# Designing a minibinder against a lipoyl-binding domain-containing protein

The binder covers a broad, largely hydrophobic surface of β-strands, bordered by charged residues and methionine-bearing loops, on a lipoyl-binding domain-containing protein from an Acidobacteriaceae bacterium. The second helix of this 86-residue minibinder lies across the strands, while its fourth strand pairs with the target's N-terminal strand. Every structure and outcome here is predicted, and none rests on a measurement.

Target sequence: MKLSVEVDGASYVLELERDGSQARYKLSGERDASGEATVAEIMPGVFSILLGHRSVEVRVERAGDALEAWTGGERHVVSVADARDRSIRANTAGATGPVELRAQMPGKVVSVLVEVGARVQAGHGLIVVEAMKMQNEMKSPKDGVVSKIHAREGATVAAGEALLVVE

Starting binder: GKYFFDNNDFFKDFDSPEAEVEIIITFSLLAVMLYEYYKDKGYDSFSIYFKLGDADILMQFDEDGNAIVYIKYKGRFKILRIRRIN

The two are predicted to dock like this:
């Protein structure tokens, strides 16, 4: 498998070859490196990568309509935007019923673009959240009416924190 | 896993050229495995957020398995744009 990786303007090609729990790699570009990593799915949705003397472990599992990631015994809420699978579920539960928008990551609410009672269409901008050096305009996933706004301009929000509801 | 010895050990040299190589390899491997895992569960495009020690990690996947990985560690950032080459 070959990957093109761009990091802060620097370009690399990464060749990966997995065989059981071993991954061989060759990195070419601004810097060259080659070697081996140990990789494992320790349990369903739990991955371990050992590179040299360093390791990471990530566990992700479904919890209702959200995915959760576990690192070092901590639980994190994960949002999933799967257009194909979530569109089917949205059409039967989410697209015709209330949808709660949640922060994908810790950030700061820059603007709330609507008020409670506002009628919106799918794609209508609802809230701007600044995270990871970017402003993210979150849009309505469906037509509906804004029924609740939990977000407050200037406030910090945690990952998975509810921001507003569209009914 | 081994990050139990120091939750931040992996990121301690975040700005160094050596850390950049390790970050590219580790997060590219993780992105490939996470994409395969969720693709097998019927997801086509999705995002995943988690923490590694004090680092915030956001991965965004398109339907072709390309990824953007955002890494924030103690006010410092790296962004990996990962594309599959056929």
């Amino acid at each position: 498998m070959k990957l093109s990786v761009e990091v802060d303007g620097a370009s690399y090609v990464l060749e990966l070859e997995r065989d059981g729990s071993q991954a061989r790699y060759k990195l070419s570009g601004e810097r060259d490196a080659s070697g081996e990593a140990t990789v494992a799915e320790i349990m369903p949705g739990v991955f371990s990568i050992l590179l040299g003397h360093r390791s990471v472990e990530v566990r992700v599992e479904r919890a209702g309509d959200a995915l959760e990631a576990w690192t070092g015994g901590e639980r994190h809420v994960v949002s999933v935007a799967d257009a194909r699978d979530r569109s089917i579920r949205a059409n039967t539960a989410g697209a015709t019923g209330p949808v709660e928008l949640r922060a994908q990551m810790p950030g700061k609410v820059v603007s709330v673009l609507v008020e409670v009672g506002a009628r919106v269409q799918a794609g209508h901008g609802l809230i701007v959240v600044e995270a990871m050096k970017m402003q993210n305009e979150m849009k309505s996933p469906k037509d509906g009416v804004v029924s609740k706004i939990h977000a407050r301009e200037g406030a910090t929000v945690a990952a998975g924190e509810a921001l507003l509801v569209v009914e | 896993g081994k990050y139990f010895f120091d939750n931040n050990d992996f990121f301690k040299d975040f700005d160094s050229p050596e850390a950049e190589v390790e970050i590219i390899i580790t997060f590219s491997l993780l992105a490939v495995m996470l994409y395969e895992y969720y693709k097998d569960k019927g997801y086509d495009s999705f995002s995943i957020y988690f923490k590694l020690g004090d680092a915030d990690i956001l991965m965004q996947f398109d339907e072709d398995g390309n990824a953007i990985v955002y890494i924030k560690y103690k006010g410092r950032f790296k962004i990996l744009r990962i594309r599959r080459i056929n």

Each variant carries mutations in the binder and is compared with the template, the best design so far.

1. Glu20→Ile/Met33→Phe/Asp44→Tyr. Glu20 makes a hydrogen bond to target Tyr12 and a salt bridge to Arg31, Met33 rests on target Val39, Phe47 and Ile49, and Asp44 touches target Arg84. The variant scores level with the template, which stays. Ile20 keeps only target Val7, Phe33 trades target Ile49 for Arg18, and Tyr44 has no stable partner, suggesting that the lost polar contacts are dispensable.

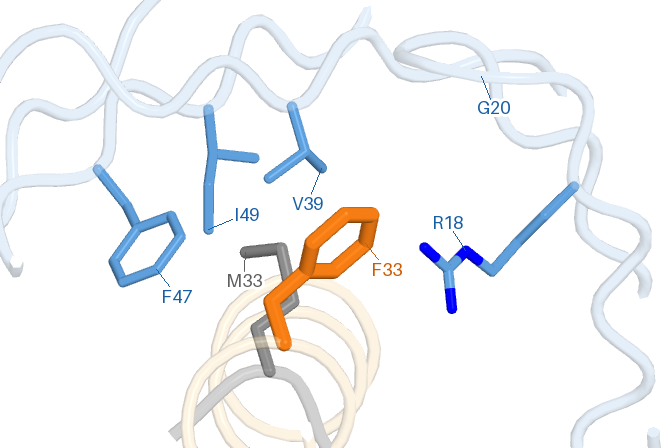
Met33→Phe near target Arg18, Val39, Phe47 and Ile49, with the old side chain gray, the new one orange and target residues blue. Each close-up shows one of several predicted models, with close polar atoms joined by dashes; the text follows the consensus of the predictions, so the two can differ.

2. Val32→Gln/Lys72→Val. The original residues touch target Met1 and Met132, respectively. The prediction is essentially unchanged. Both replacements keep those partners despite opposite changes in polarity, so neither site seems demanding.

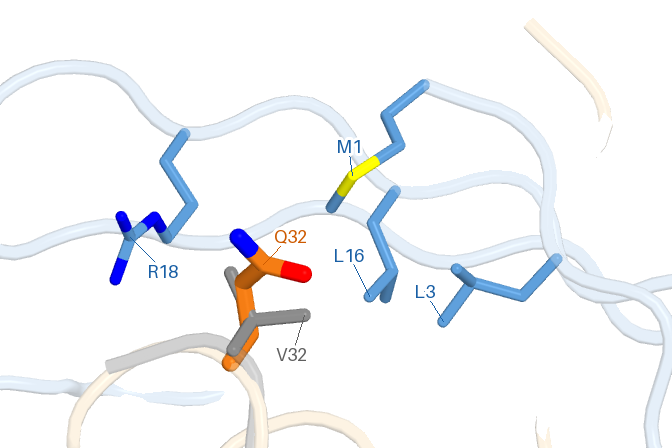
Val32→Gln beside target Met1, Leu3, Leu16 and Arg18.

3. Ile25→Phe/Thr26→Val/Tyr70→Val. Ile25 lies against target Tyr25 and Leu51, Thr26 against target Ile49 and Val56, and Tyr70 against target Met132 and Met134. The result is a tie. Phe25 additionally reaches target Leu16 and Ala37, Val26 moves to target Leu51 and Val58, and Val70 keeps both methionines. Binder Leu29 loses target Leu16 and Val39, so gains and losses may cancel.

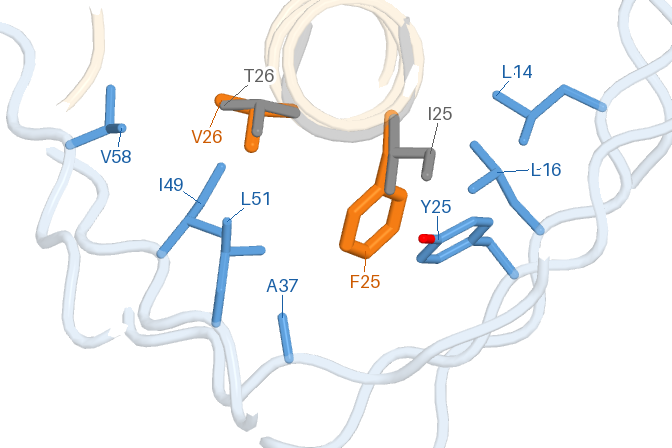
Ile25→Phe/Thr26→Val among target Leu16, Tyr25, Ala37, Leu51 and Val58.

4. Val32→Leu/Arg83→Glu. Val32 touches target Met1, and Arg83 pairs with the backbone of target Ser4. Neither design comes out ahead. Both contacts persist, and the charge reversal is probably tolerated because strand pairing uses main-chain atoms.

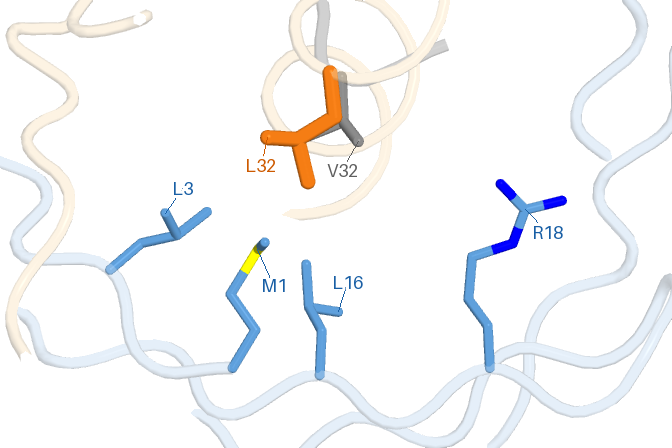
Val32→Leu with target Met1, Leu3, Leu16 and Arg18.

5. Leu34→Ile/Arg83→Thr. Leu34 sits on target Phe47, while Arg83 makes its backbone bond to target Ser4. This variant is superior by the score and becomes the template. Both contacts remain, binder Ile48 gains target Val60, and binder Glu20 loses its salt bridge. Threonine, being β-branched, favors strands and may steady the pairing, but the contacts do not single out either mutation.

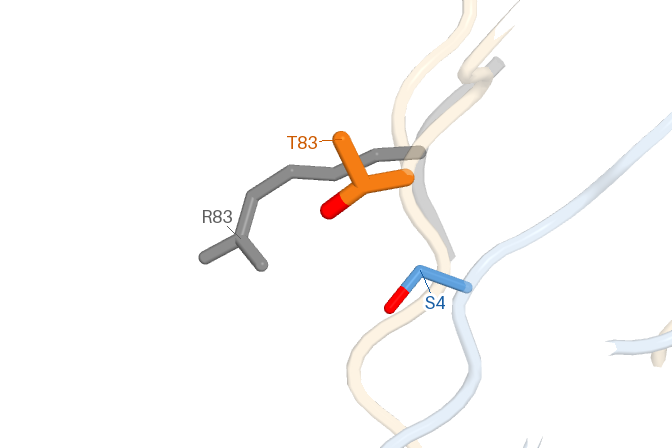
Arg83→Thr opposite target Ser4.

6. Tyr37→His/Asp44→Gln/Ser45→Gln. In the new template, Tyr37 touches target Gly45 and Phe47, Asp44 forms a salt bridge with target Arg84 but lies near Asp82, and Ser45 grazes target Ala81 and Asp82. The score holds steady. His37 adds target Pro44 and a hydrogen bond to Glu41, while both glutamines make only glancing contact. Neutralizing position 44 removes an attraction and a repulsion, which may balance.

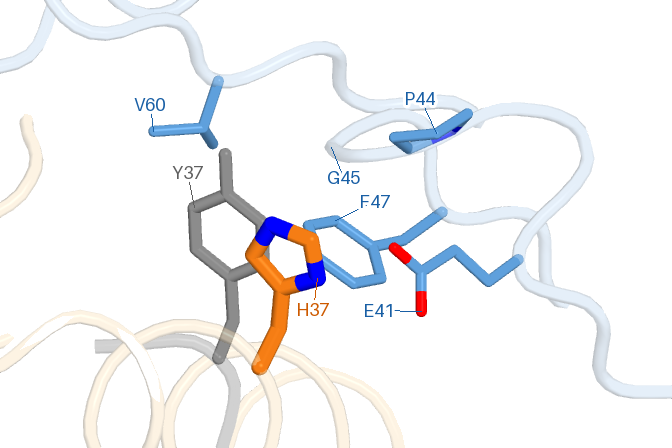
Tyr37→His near target Glu41, Pro44, Gly45 and Phe47.

7. Ser47→Leu/Gln60→Arg/Phe77→Leu. Ser47 skims target residues 79 to 81, Gln60 skims target Met134 and Asn136, and Phe77 rests on target Met132. The prediction shows no real difference. Leu47 reaches target Met105, Leu77 adds target Lys133, and Arg60 remains marginal. Extra contact with these loops apparently buys little.

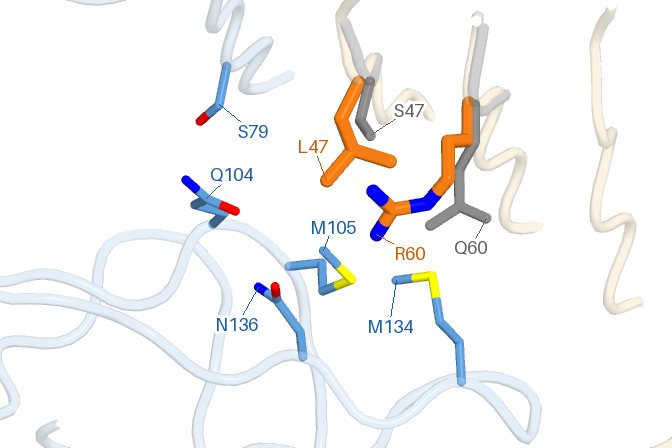
Ser47→Leu/Gln60→Arg with target Ser79, Met105, Met134 and Asn136.

8. Phe10→Tyr/Ile25→Gln/Tyr49→Leu. Phe10 touches target Arg54, Ile25 sits on target Tyr25 and Leu51, and Tyr49 covers target Met105, Pro106 and Ala159. The variant comes out far behind in the prediction. Tyr10 keeps its partner, Gln25 hydrogen-bonds to target Tyr25 but loses Leu51, and Leu49 touches only target Met132. A polar amide on a hydrophobic patch and the missing ring at position 49 are both plausible costs.

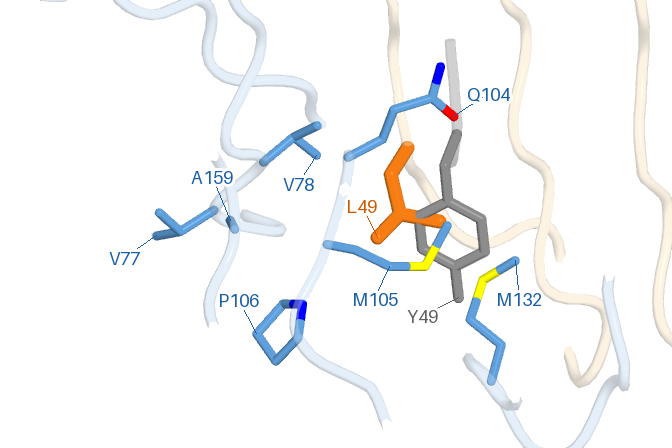
Tyr49→Leu near target Met105, Pro106, Met132 and Ala159.

9. Ile25→Phe/Asp44→Gln/Ser47→Gln. Ile25 contacts target Tyr25 and Leu51, Asp44 engages target Asp82 and Arg84, and Ser47 brushes the target around Val80. By the score, this combination is far inferior. Phe25 again reaches target Leu16 and Ala37, Gln44 loses the salt bridge, and Gln47 hydrogen-bonds to target Ala81 and Gln104. Binder Leu29 loses target Leu16 and Ala23, which suggests crowding by the ring. Yet Phe25 is tolerated in variant 3 and Gln44 in variant 6, so Gln47 or the combination may be responsible.

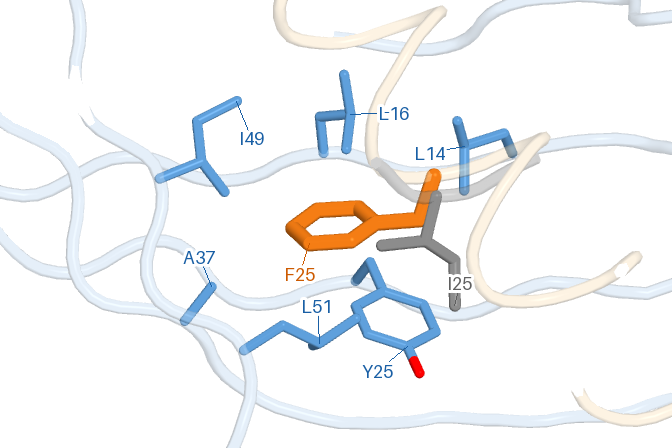
Ile25→Phe among target Leu16, Tyr25, Ala37 and Leu51.

10. Ile25→Val/Leu52→Tyr. Ile25 lies on target Tyr25 and Leu51, and Leu52 on target Thr71. The pair comes out behind the template. Val25 keeps both partners, and Tyr52 adds target Val56 and a hydrogen bond to the backbone of Ser55. Binder Glu20 loses target Val7. The contacts give no clear explanation, though the shorter valine may fill its site less well.

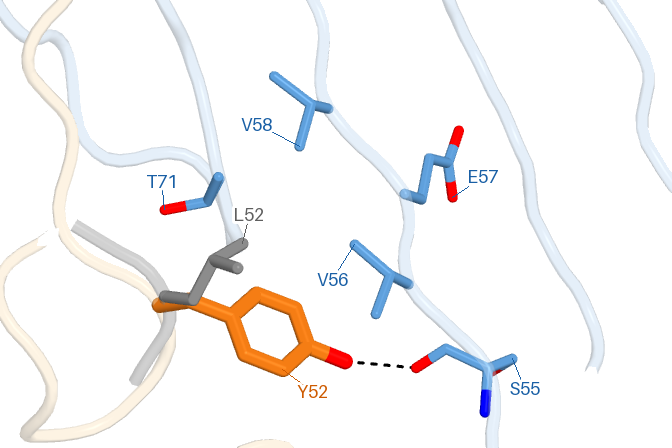
Leu52→Tyr beside target Ser55, Val56 and Thr71.

11. Phe4→Gln/Ile25→Phe/Arg81→His. Phe4 has no lasting target contact, Ile25 meets target Tyr25 and Leu51, and Arg81 pairs with the backbone of target Glu6. The variant is inferior by the score. Gln4 stays unengaged and His81 keeps the pairing, while Phe25 once more takes target Leu16 from binder Leu29. The ring may need an accommodating neighbor, such as Val26 in variant 3, although no variant isolates that effect.

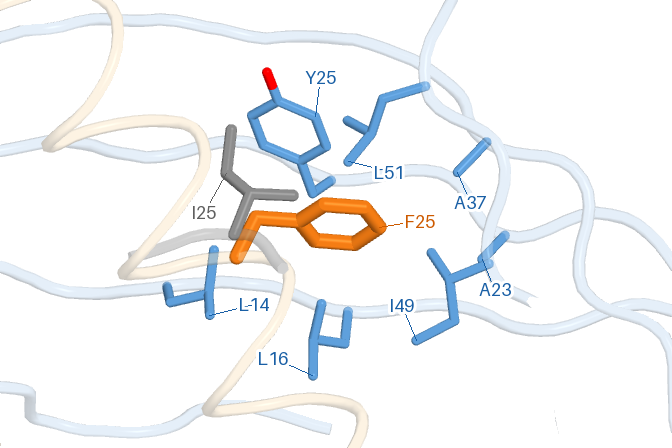
Ile25→Phe with target Leu16, Ala23, Tyr25, Ala37 and Leu51.

12. Asp9→Tyr/Arg76→Lys. Asp9 holds target Arg54 through a salt bridge and a backbone hydrogen bond, whereas Arg76 has no regular partner. Variant and template score about equally. Tyr9 only brushes target His53 and Arg54, and Lys76 remains free. Binder Glu22 now lies against target Arg54, perhaps offsetting the loss.

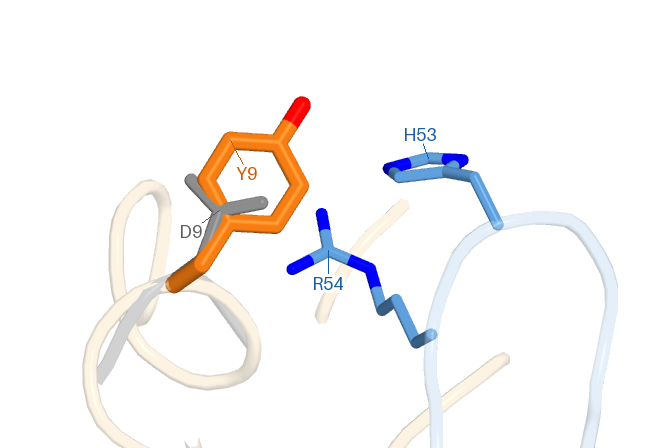
Asp9→Tyr near target His53 and Arg54.

13. Ile79→Tyr/Leu80→His. Ile79 grazes target residues 6 to 8, and Leu80 rests on target Val5 and Val7. The prediction stays about level. Tyr79 remains peripheral, His80 keeps only target Val7, and binder Glu20 loses its contacts with target Val7 and Tyr12. That glutamate also moves clear of the like-charged target Asp8, which may compensate.

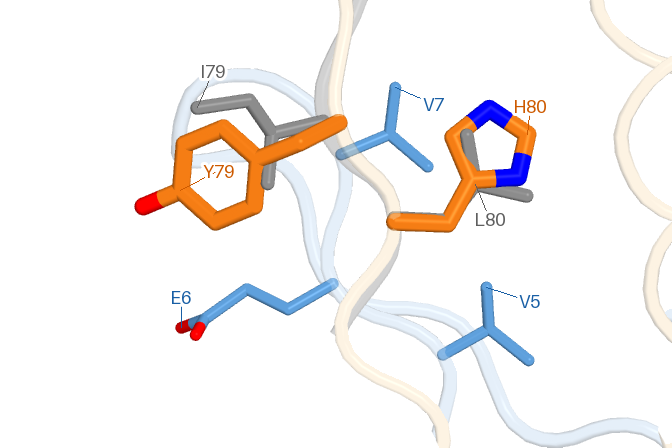
Ile79→Tyr/Leu80→His alongside target Val5, Glu6 and Val7.

14. Ile25→Arg/Leu29→Val/Tyr38→Gln. Ile25 touches target Tyr25 and Leu51, Leu29 spans target Leu16, Ala23, Val39 and Ile49, and Tyr38 covers target Val60 and Leu67. The prediction puts this variant far behind. Arg25 hydrogen-bonds to target Tyr25 but loses Leu51, Val29 retains only target Leu16, and Gln38 only target Leu67. Thinner hydrophobic packing along the helix, together with a charge on a nonpolar patch, is the likely cause.

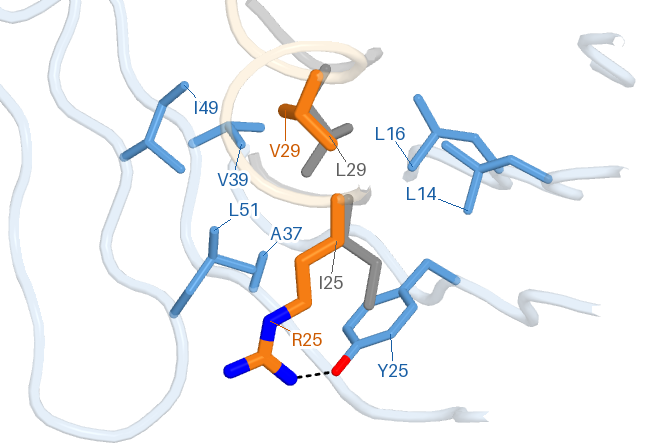
Ile25→Arg/Leu29→Val among target Leu16, Tyr25, Val39, Ile49 and Leu51.

15. Thr26→Leu/Ile48→Val/Thr83→Lys. Thr26 touches target Ile49 and Val56, Ile48 touches target Val60 and Val78, and Thr83 pairs with target Ser4. The variant comes out ahead and replaces variant 5 as the template. The binder shifts on the target: Leu26 rests on target Ile49, Val48 lies along target Val60, Glu61 and Arg62, and Lys83 keeps the pairing. Binder Tyr37 and Tyr38 gain hydrogen bonds to the backbones of target Gly45 and Arg62. The new seating may explain the gain, which cannot be assigned to one mutation.

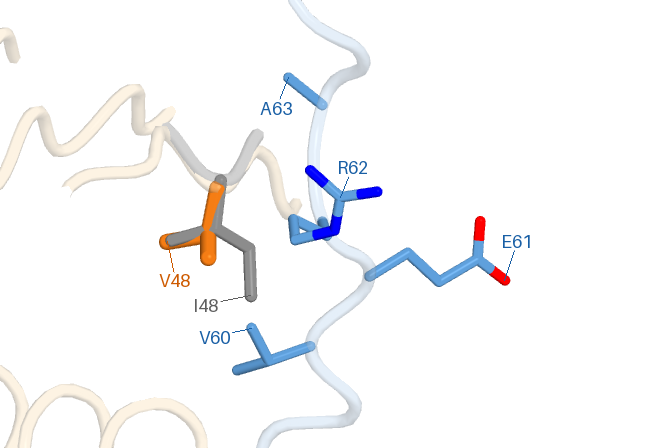
Ile48→Val near target Val60, Glu61, Arg62 and Ala63, with the old binder superposed on the new pose.

16. Val21→Tyr/Glu22→Thr/Leu30→Phe. Val21 touches target Leu27 and Arg31, Glu22 forms a salt bridge with target Arg54, and Leu30 sits on target Ile49 and Val58. The score is effectively the same, so the template stays. Tyr21 adds target Tyr12, Ala33 and hydrogen bonds to the target backbone, Phe30 adds target Phe47 and Val56, and Thr22 gives up the salt bridge. The added packing may simply offset that loss.

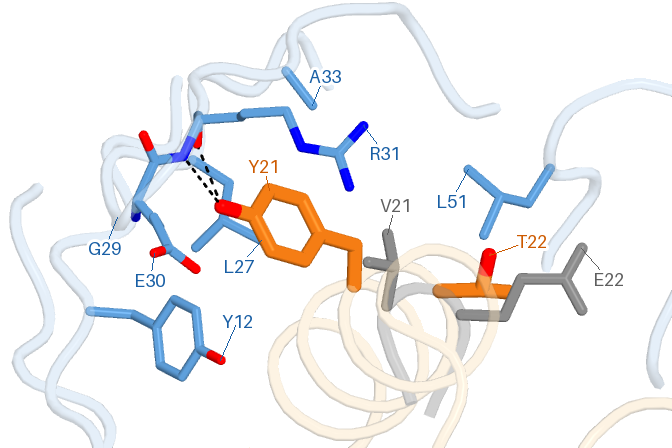
Val21→Tyr/Glu22→Thr near target Tyr12, Leu27, Arg31, Ala33 and Leu51.

The best design overall is variant 15, which differs from the start by Thr26→Leu/Leu34→Ile/Ile48→Val/Arg83→Lys. It is far superior to the starting binder by the score, and its interface is predicted with confidence.

Final binder: GKYFFDNNDFFKDFDSPEAEVEIIILFSLLAVMIYEYYKDKGYDSFSVYFKLGDADILMQFDEDGNAIVYIKYKGRFKILRIKRIN

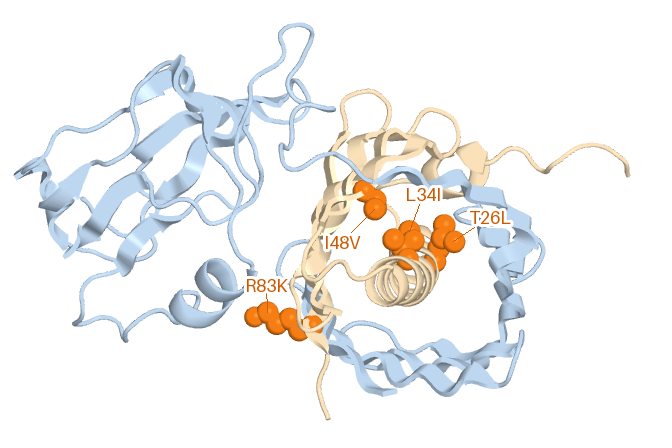
The final complex, with the target pale blue, the binder pale orange and side chains that differ from the start as orange spheres.

Against this target, the predictions favor a continuous hydrophobic helix face, built from binder Ile24, Ile25, Leu26, Leu29, Leu30, Met33 and Ile34. In the best design, binder Tyr37 and Tyr38 add hydrogen bonds to the target backbone, and a compact Val48 sits between binder residues 47 and 49, which pair with target Ala63 and Glu61. Binder positions 81, 83 and 85 pair with target Glu6, Ser4 and Lys2. Strand geometry seems to matter more than charge there, at least at position 83.

The predictions also favor keeping isoleucine at binder position 25: no variant replacing it comes out ahead and most fall behind, though always with other mutations present. They argue against polar or charged residues there, and against trimming binder Leu29, Tyr38 or Tyr49 alongside such a change. Binder positions 9, 20, 32 and 72 appear permissive, and adding bulk merely to make more contacts brings no reliable predicted gain.